# Reading a minibinder's interface with an ABM domain-containing protein

The starting design is a 92-residue minibinder that lays a strand and a helix against its target, an ABM domain-containing protein. All structures and binding effects described here are computed predictions, not experimental measurements.

Target sequence: MSATRFEVVATYTTLIGREADVLENLRALAEASRKEPGNLRYEYFQGVEDHSRIVILETYRTSEDFDAHRQTPHFQRIGAETIIPILESRTVSTFESHAD

Starting binder sequence: GPPAWVRLTVELNLNGPEPRPKVPSLAPASEYGPAEMAIIERLARFDVELINRLIAIRAREGDPAAVRRLEILREMFKRAVLELFGIDLDRR

In silico complex, binder last:
């Protein structure tokens, strides 16, 4: 079986002083996202030298599974309604990879 | 196996002092087939939806300057997507 996977790298820059709020919400979002049948990985990391910078690494079976992730109640409530308003900016990079 | 190099990066300055969309492509558009273009369109349409949601949030907070800035960002983003990829986000 070909092991093509859909990779997502999201980079957030939080508003000043909102770093802990974003991280707390990401903990909940990551927990829920890992339960999605199409999610293979959900990890997040805060910059050691710049606490406002957070990187999220996500892997899905297909691009359609990423679309489904963005339509879930947990993404809508936590990601779209709670995290997005307290970011200065965000970047989303997507690509396909070959596993193995 | 060689890595997949089809990469789309969308950067949005959501709450900074100036609206500044970036829709960089790491590969020329001529290297995208129909499947890649469909992914790009779905990503772009969802980003418009996110901007619209943020506009609604800022309106409820009584912040008309933020609303105007986000409306400008949304239109600049739609224009950038049209110019880079030929995708008209005002059409279905």
């Amino acid at each position: 079986m070909s092991a093509t996977r859909f990779e997502v790298v999201a980079t957030y820059t939080t508003l000043i002083g909102r770093e802990a709020d974003v991280l707390e919400n990401l903990r909940a979002l990551a927990e829920a996202s890992r339960k999605e049948p199409g999610n293979l990985r959900y990890e997040y990391f805060q910059g050691v030298e710049d606490h406002s910078r957070i990187v999220i690494l996500e892997t899905y079976r297909t691009s359609e599974d990423f679309d489904a992730h963005r339509q879930t109640p947990h993404f809508q409530r936590i990601g779209a309604e709670t995290i997005i308003p307290i970011l200065e900016s965000r970047t989303v990079s997507t690509f396909e990879s070959h596993a193995d | 196996g060689p890595p997949a190099w089809v990469r789309l990066t969308v950067e949005l300055n959501l709450n900074g002092p100036e609206p500044r969309p970036k829709v960089p492509s790491l590969a020329p558009a001529s290297e995208y087939g129909p499947a890649e273009m469909a992914i790009i369109e779905r990503l772009a349409r969802f980003d418009v939806e996110l901007i619209n949601r943020l506009i609604a949030i800022r309106a409820r907070e009584g912040d008309p300057a933020a609303v105007r800035r986000l409306e400008i960002l949304r239109e600049m983003f739609k224009r950038a997507v049209l110019e880079l990829f030929g995708i008209d986000l005002d059409r279905r």

Binder Leu8, Val10 and Leu12, in the first strand, form backbone hydrogen bonds with target Thr94, Val92 and Arg90. The binder's first helix covers the target's neighbouring helices, mixing nonpolar contacts with salt bridges. Every swap below is in the binder, and each mutant is compared with the working design, the best so far.

## Val6→Phe

Val6, in the loop before the first strand, grazes target Thr94, Phe95 and Glu96. What does Val6→Phe do to affinity?

It raises predicted affinity, and the mutant becomes the working design. The ring only brushes target Thr94 and Phe95, so the contacts do not explain the gain.

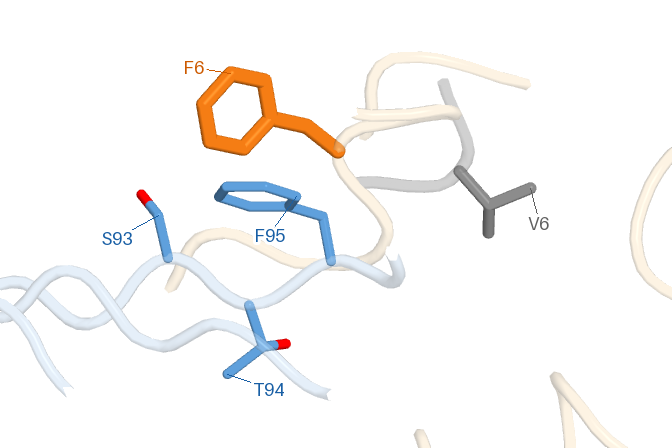
Val6→Phe near target Ser93, Thr94 and Phe95 (blue), with the old side chain (gray) overlaid on the pose of the new (orange). The close-ups each come from a single predicted structure, whose polar contacts are dashed; some don't hold up in repeat predictions, and the text doesn't count them.

## Leu50→Val

Leu50, in the helix, rests against target Ala80 and Ile84. Say we engineer in Leu50→Val: gain, loss or no real change?

A large predicted loss, so leucine stays. Valine reaches target Ile84 but not Ala80, and binder Leu14 loses its contact with that isoleucine. Valine is probably too short for this nonpolar patch, and it suits helices less well.

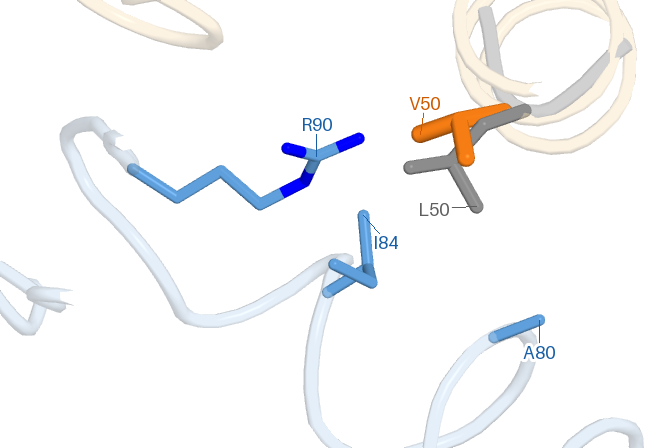
Leu50→Val beside target Ala80, Ile84 and Arg90.

## Arg53→Gln

Arg53, a helical turn along, hydrogen-bonds to target Gln76 and forms a salt bridge with Glu81. How does Arg53→Gln affect the bound state?

Its predicted stability is about the same, and the swap is not kept. Glutamine retains the bond to target Gln76 without the salt bridge, suggesting that this charge pair adds little.

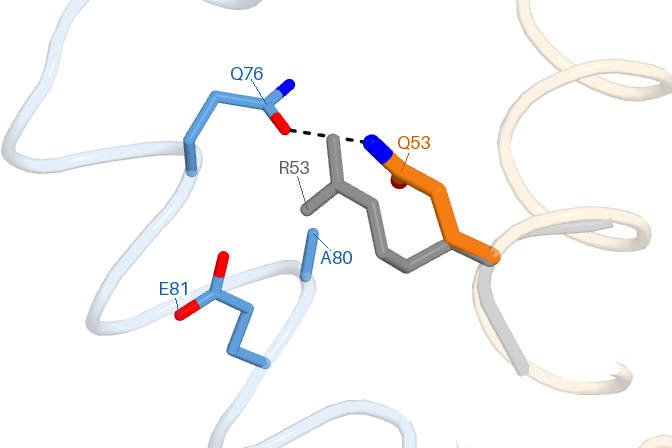
Arg53→Gln beside target Gln76, Ala80 and Glu81.

## Pro21→Val and Glu36→Gln

Neither Pro21, in the second strand, nor Glu36, in the helix, steadily touches the target. What do Pro21→Val and Glu36→Gln do to the strength of the complex?

They strengthen it in the model, and both carry forward. Gln36 grazes target Glu96, binder Phe6 settles against target Thr94, and Val21 stays off the interface. Valine may suit the strand better, or glutamine may ease charge repulsion, but their effects cannot be separated.

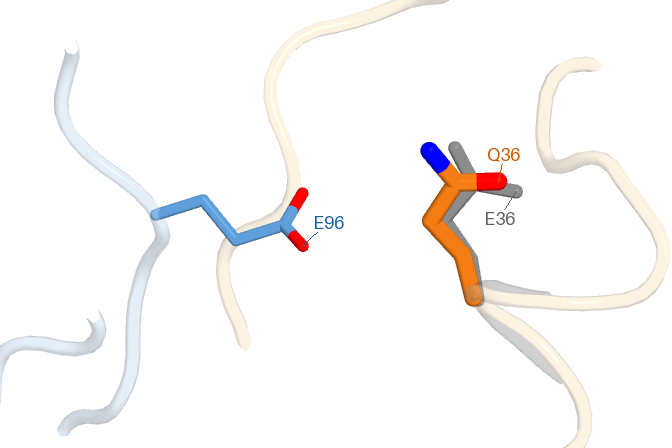
Glu36→Gln near target Glu96.

## Leu50→Gln and Arg58→Leu

Leu50 touches target Ala80, while Arg58, further along the helix, leans on target Pro85 and hydrogen-bonds to its backbone. What happens to affinity with Leu50→Gln and Arg58→Leu?

Predicted affinity falls sharply, and neither is kept. The mutant cannot be placed reliably on the target. A polar group in a nonpolar patch and the removal of a hydrogen-bond donor could both contribute.

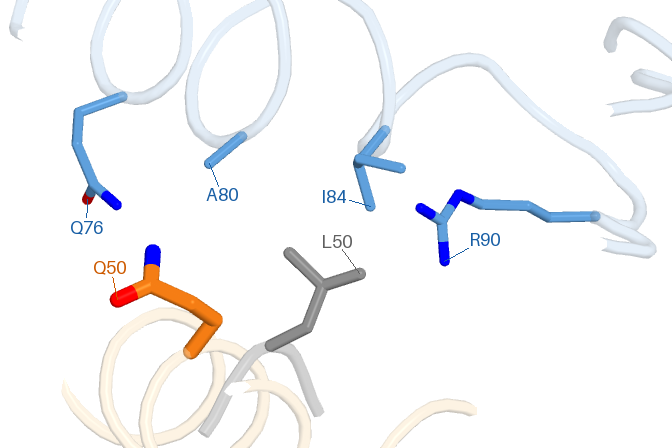
Leu50→Gln overlaid on the earlier pose, near target Gln76, Ala80, Ile84 and Arg90.

## Val10→Trp and Arg42→Leu

Val10 pairs with target Val92. In the helix, binder Arg42 hydrogen-bonds to target Ser63 and forms salt bridges with Glu64 and Asp67. Suppose we make Val10→Trp and Arg42→Leu: does binding gain, lose or hold?

It loses heavily in the prediction, and both are dropped. Trp10 keeps the pairing, but Leu42 merely touches target Asp67, and binder Phe6 loses contacts. Lost charge pairing is a plausible cause, as is tryptophan's bulk.

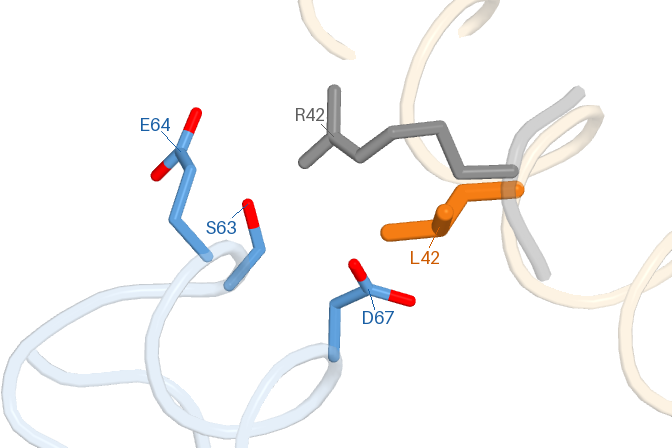
Arg42→Leu beside target Ser63, Glu64 and Asp67.

## Val10→Ala and Asp47→Glu

Val10 bonds to target Val92, and the binder helix's Asp47 forms a salt bridge with target Arg90. How would you characterise the impact of Val10→Ala and Asp47→Glu?

The modelled bound state is destabilised, so the working design stands. Glu47 keeps the salt bridge, whereas Ala10 loses the backbone pairing and binder Trp5 and Phe6 lose contacts. Alanine's weaker preference for strands may be responsible.

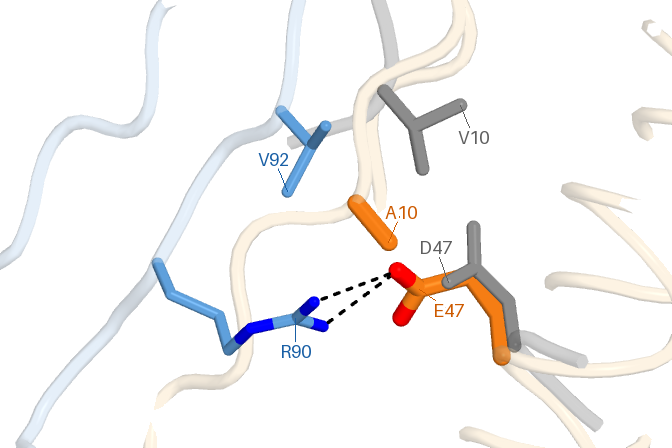
Val10→Ala and Asp47→Glu with target Arg90 and Val92.

## Leu8→Phe and Arg53→Glu

Leu8 pairs with target Thr94, and Arg53 engages target Gln76 and Glu81. What do Leu8→Phe and Arg53→Glu do to the complex's strength?

Nothing notable is predicted, and neither is adopted. Phe8 preserves the pairing, while Glu53 puts a like charge near target Glu81. Position 53 again seems tolerant, although the swaps could offset each other.

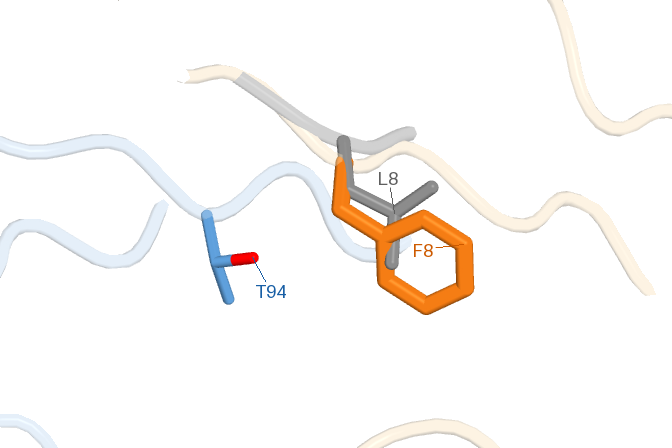
Leu8→Phe beside target Thr94.

## Gly33→Ser

Gly33 sits in a loop with no lasting target contact. What does Gly33→Ser do to affinity?

It leaves predicted affinity about where it was, and glycine stays. Binder Leu50 gains contact with target Arg90, but the serine is probably too remote to matter.

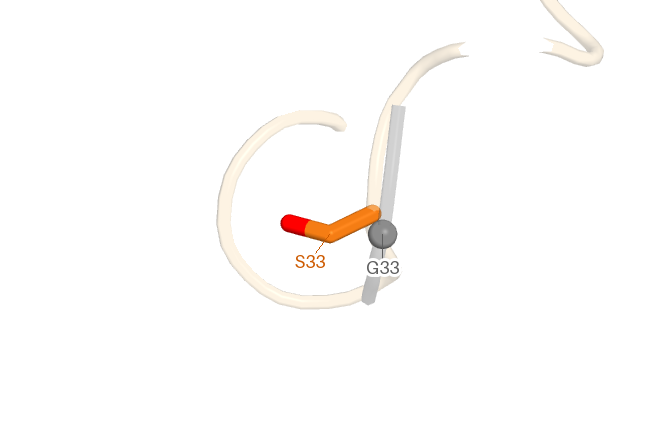
Gly33→Ser, with no target residue close enough to draw.

## Glu11→Thr and Leu12→Arg

In the first strand, Glu11 lies against target Thr91 and Leu12 pairs with target Arg90. Say we introduce Glu11→Thr and Leu12→Arg: gain, loss or neither?

A large predicted loss, with no dependable bound arrangement, so both are discarded. Arginine may bring an unwelcome positive charge near target Arg90, though the threonine could share the blame.

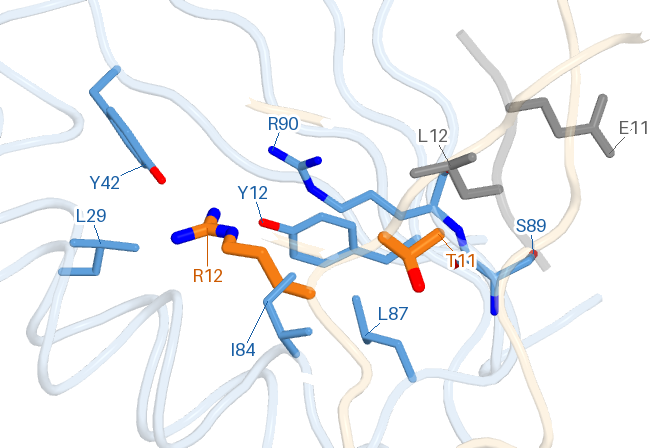
Glu11→Thr and Leu12→Arg overlaid on the earlier pose, near target residues including Ile84, Leu87, Ser89 and Arg90.

## Ile57→Phe and Arg58→Gln

Ile57, in the helix, skims target Ala80, Glu81 and Pro85, and binder Arg58 holds that proline. How does the bound state respond to Ile57→Phe and Arg58→Gln?

It is greatly destabilised in the model, and the pair is set aside. Phe57 meets target Pro85, but Gln58 makes no lasting contact. Arginine's long reach to the target backbone may be what is missing.

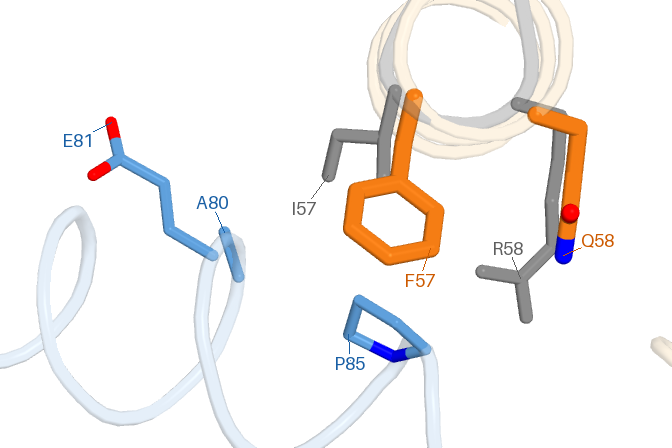
Ile57→Phe and Arg58→Gln beside target Ala80, Glu81 and Pro85.

## Arg7→Ile and Leu50→Lys

Arg7, in the first strand, lies against target Phe95, and Leu50 against target Ala80. What do Arg7→Ile and Leu50→Lys do to the complex?

They are predicted to weaken it severely, leaving the binder's placement uncertain, and neither is kept. As with valine and glutamine, lysine probably cannot replace leucine's nonpolar bulk, though its effect is not isolated.

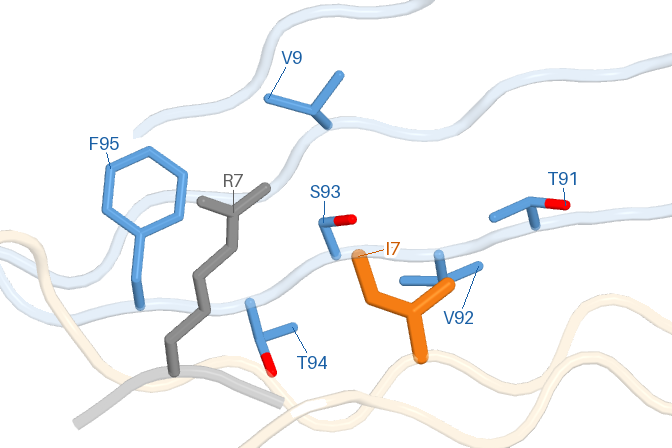
Arg7→Ile overlaid on the earlier pose, near target Val9 and Thr91 through Phe95.

## Trp5→Pro and Val10→Thr

Trp5, in the opening loop, touches target Glu96 and His98, while binder Val10 pairs with target Val92. Where do Trp5→Pro and Val10→Thr take affinity?

Predicted affinity hardly moves, and the working design stands. Pro5 gives up the tryptophan's contacts, while Thr10 keeps the pairing, perhaps because threonine branches like valine and also suits strands.

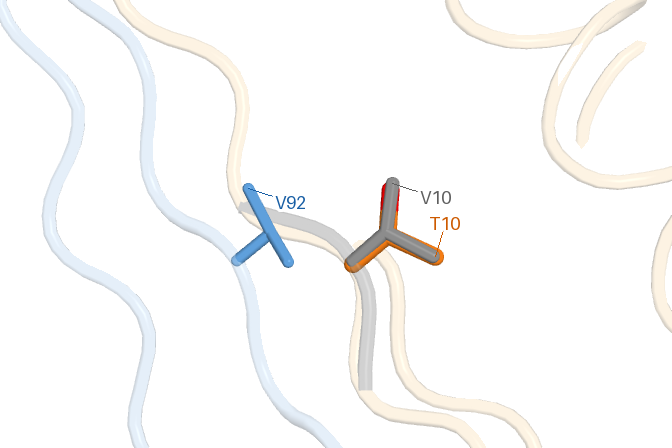
Val10→Thr beside target Val92.

## Leu8→Gly and Ile57→Leu

Leu8 bonds to target Thr94, and Ile57 lightly touches target Ala80, Glu81 and Pro85. Suppose we build in Leu8→Gly and Ile57→Leu: gain, loss or no change?

A predicted loss, so neither stays. Leu57 rests on target Pro85, but Gly8 loses the backbone bonds, and binder Trp5 and Phe6 shed contacts. Flexible glycine probably lets the strand fray.

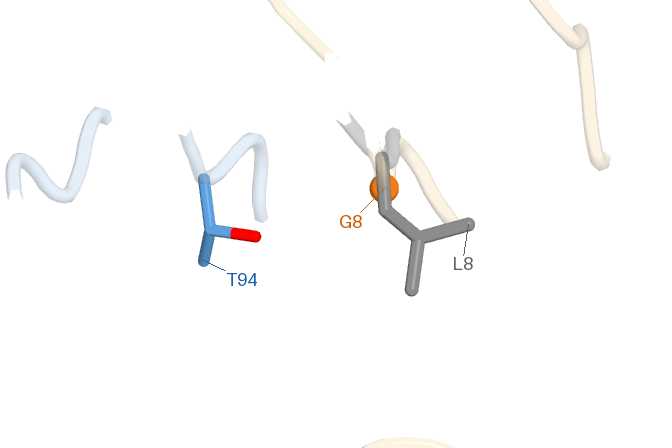
Leu8→Gly beside target Thr94.

## Val10→Ile and Phe46→Lys

Val10 pairs with target Val92, and the binder helix's Phe46 nestles against target Arg70 and Phe75. What is the impact of Val10→Ile and Phe46→Lys on the bound state?

It is computed to be less stable, and both are dropped. Ile10 keeps the pairing, while Lys46 touches target Arg70 and Gln71 but leaves Phe75. The lost aromatic contact seems the likelier cause.

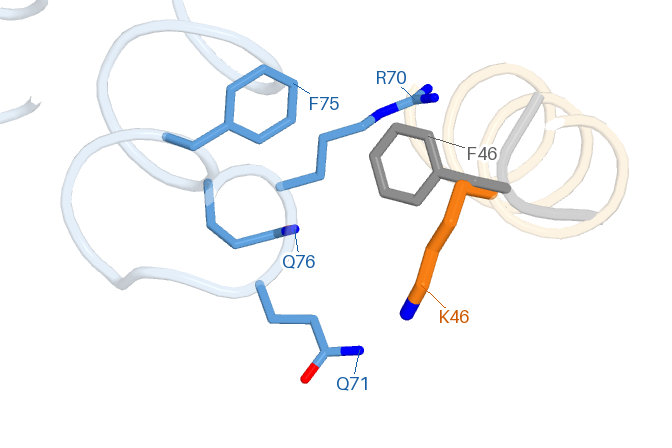
Phe46→Lys among target Arg70, Gln71, Phe75 and Gln76.

## Phe6→Tyr and Leu8→Arg

Binder Phe6 now sits against the target's Phe6, Thr94, Phe95 and Glu96, with a backbone bond to the last. Binder Leu8 pairs with target Thr94. What do Phe6→Tyr and Leu8→Arg do to the complex's strength?

They weaken it in the prediction and are not kept. The backbone bonds survive, but Tyr6 fits closely only against target Phe95. Added polarity at either position may disturb the packing.

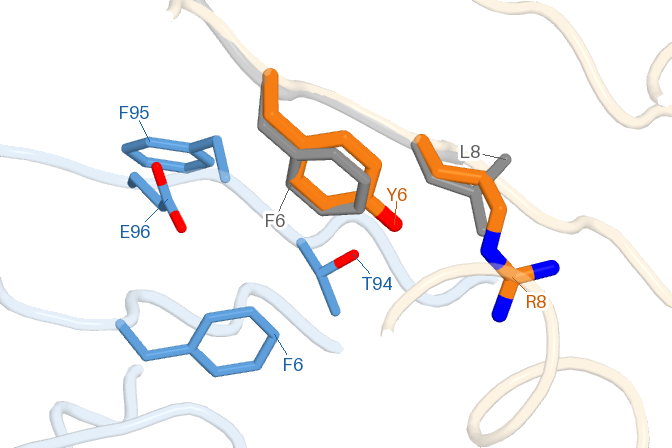
Phe6→Tyr and Leu8→Arg with target Phe6, Thr94, Phe95 and Glu96.

## Trp5→Pro and Pro24→Arg

Trp5 touches target Glu96 and His98, while binder Pro24, in the second strand, has no regular target partner. What do Trp5→Pro and Pro24→Arg do to affinity?

They raise predicted affinity, and both carry forward. Neither new residue steadily touches the target. Binder Leu50 gains contact with target Arg90, and binder Thr9 sits less snugly against target Ser93. These shifts do not clearly explain the gain.

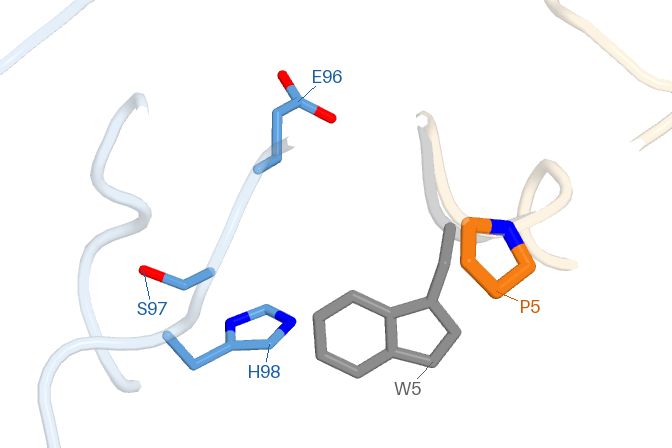
Trp5→Pro near target Glu96, Ser97 and His98.

## What this target wants

The best design overall carries Trp5→Pro, Val6→Phe, Pro21→Val, Pro24→Arg and Glu36→Gln. It is predicted to bind far better than the start, with a confidently modelled interface.

Final binder sequence: GPPAPFRLTVELNLNGPEPRVKVRSLAPASEYGPAQMAIIERLARFDVELINRLIAIRAREGDPAAVRRLEILREMFKRAVLELFGIDLDRR

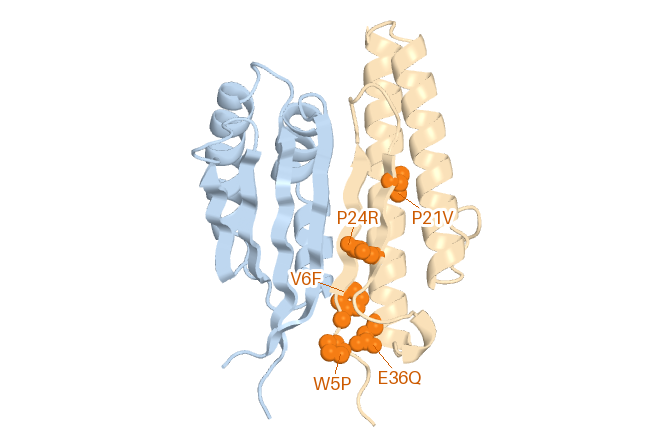
The final complex, with the target pale blue, the binder pale orange and side chains that differ from the start as orange spheres.

The predictions favour a binder strand that pairs along target Glu88 to Glu96, with phenylalanine at binder position 6, a large nonpolar residue at 8, a compact branched one at 10, and Glu11 and Leu12 retained. On the binder helix, they favour Arg42 facing target Glu64 and Asp67, an aromatic ring at 46 against target Phe75, Leu50 over target Ala80 and Ile84, and Arg58 reaching the backbone of target Pro85. Binder positions 33 and 53 appear tolerant.

The predictions argue against shortening Leu50, placing polar or charged side chains at 12, 46 or 50, removing the arginines at 42 or 58, and putting glycine or alanine in the pairing strand. Of these preferences, only phenylalanine over valine at 6 and leucine over valine at 50 rest on single swaps, and the rest are inferred from pairs.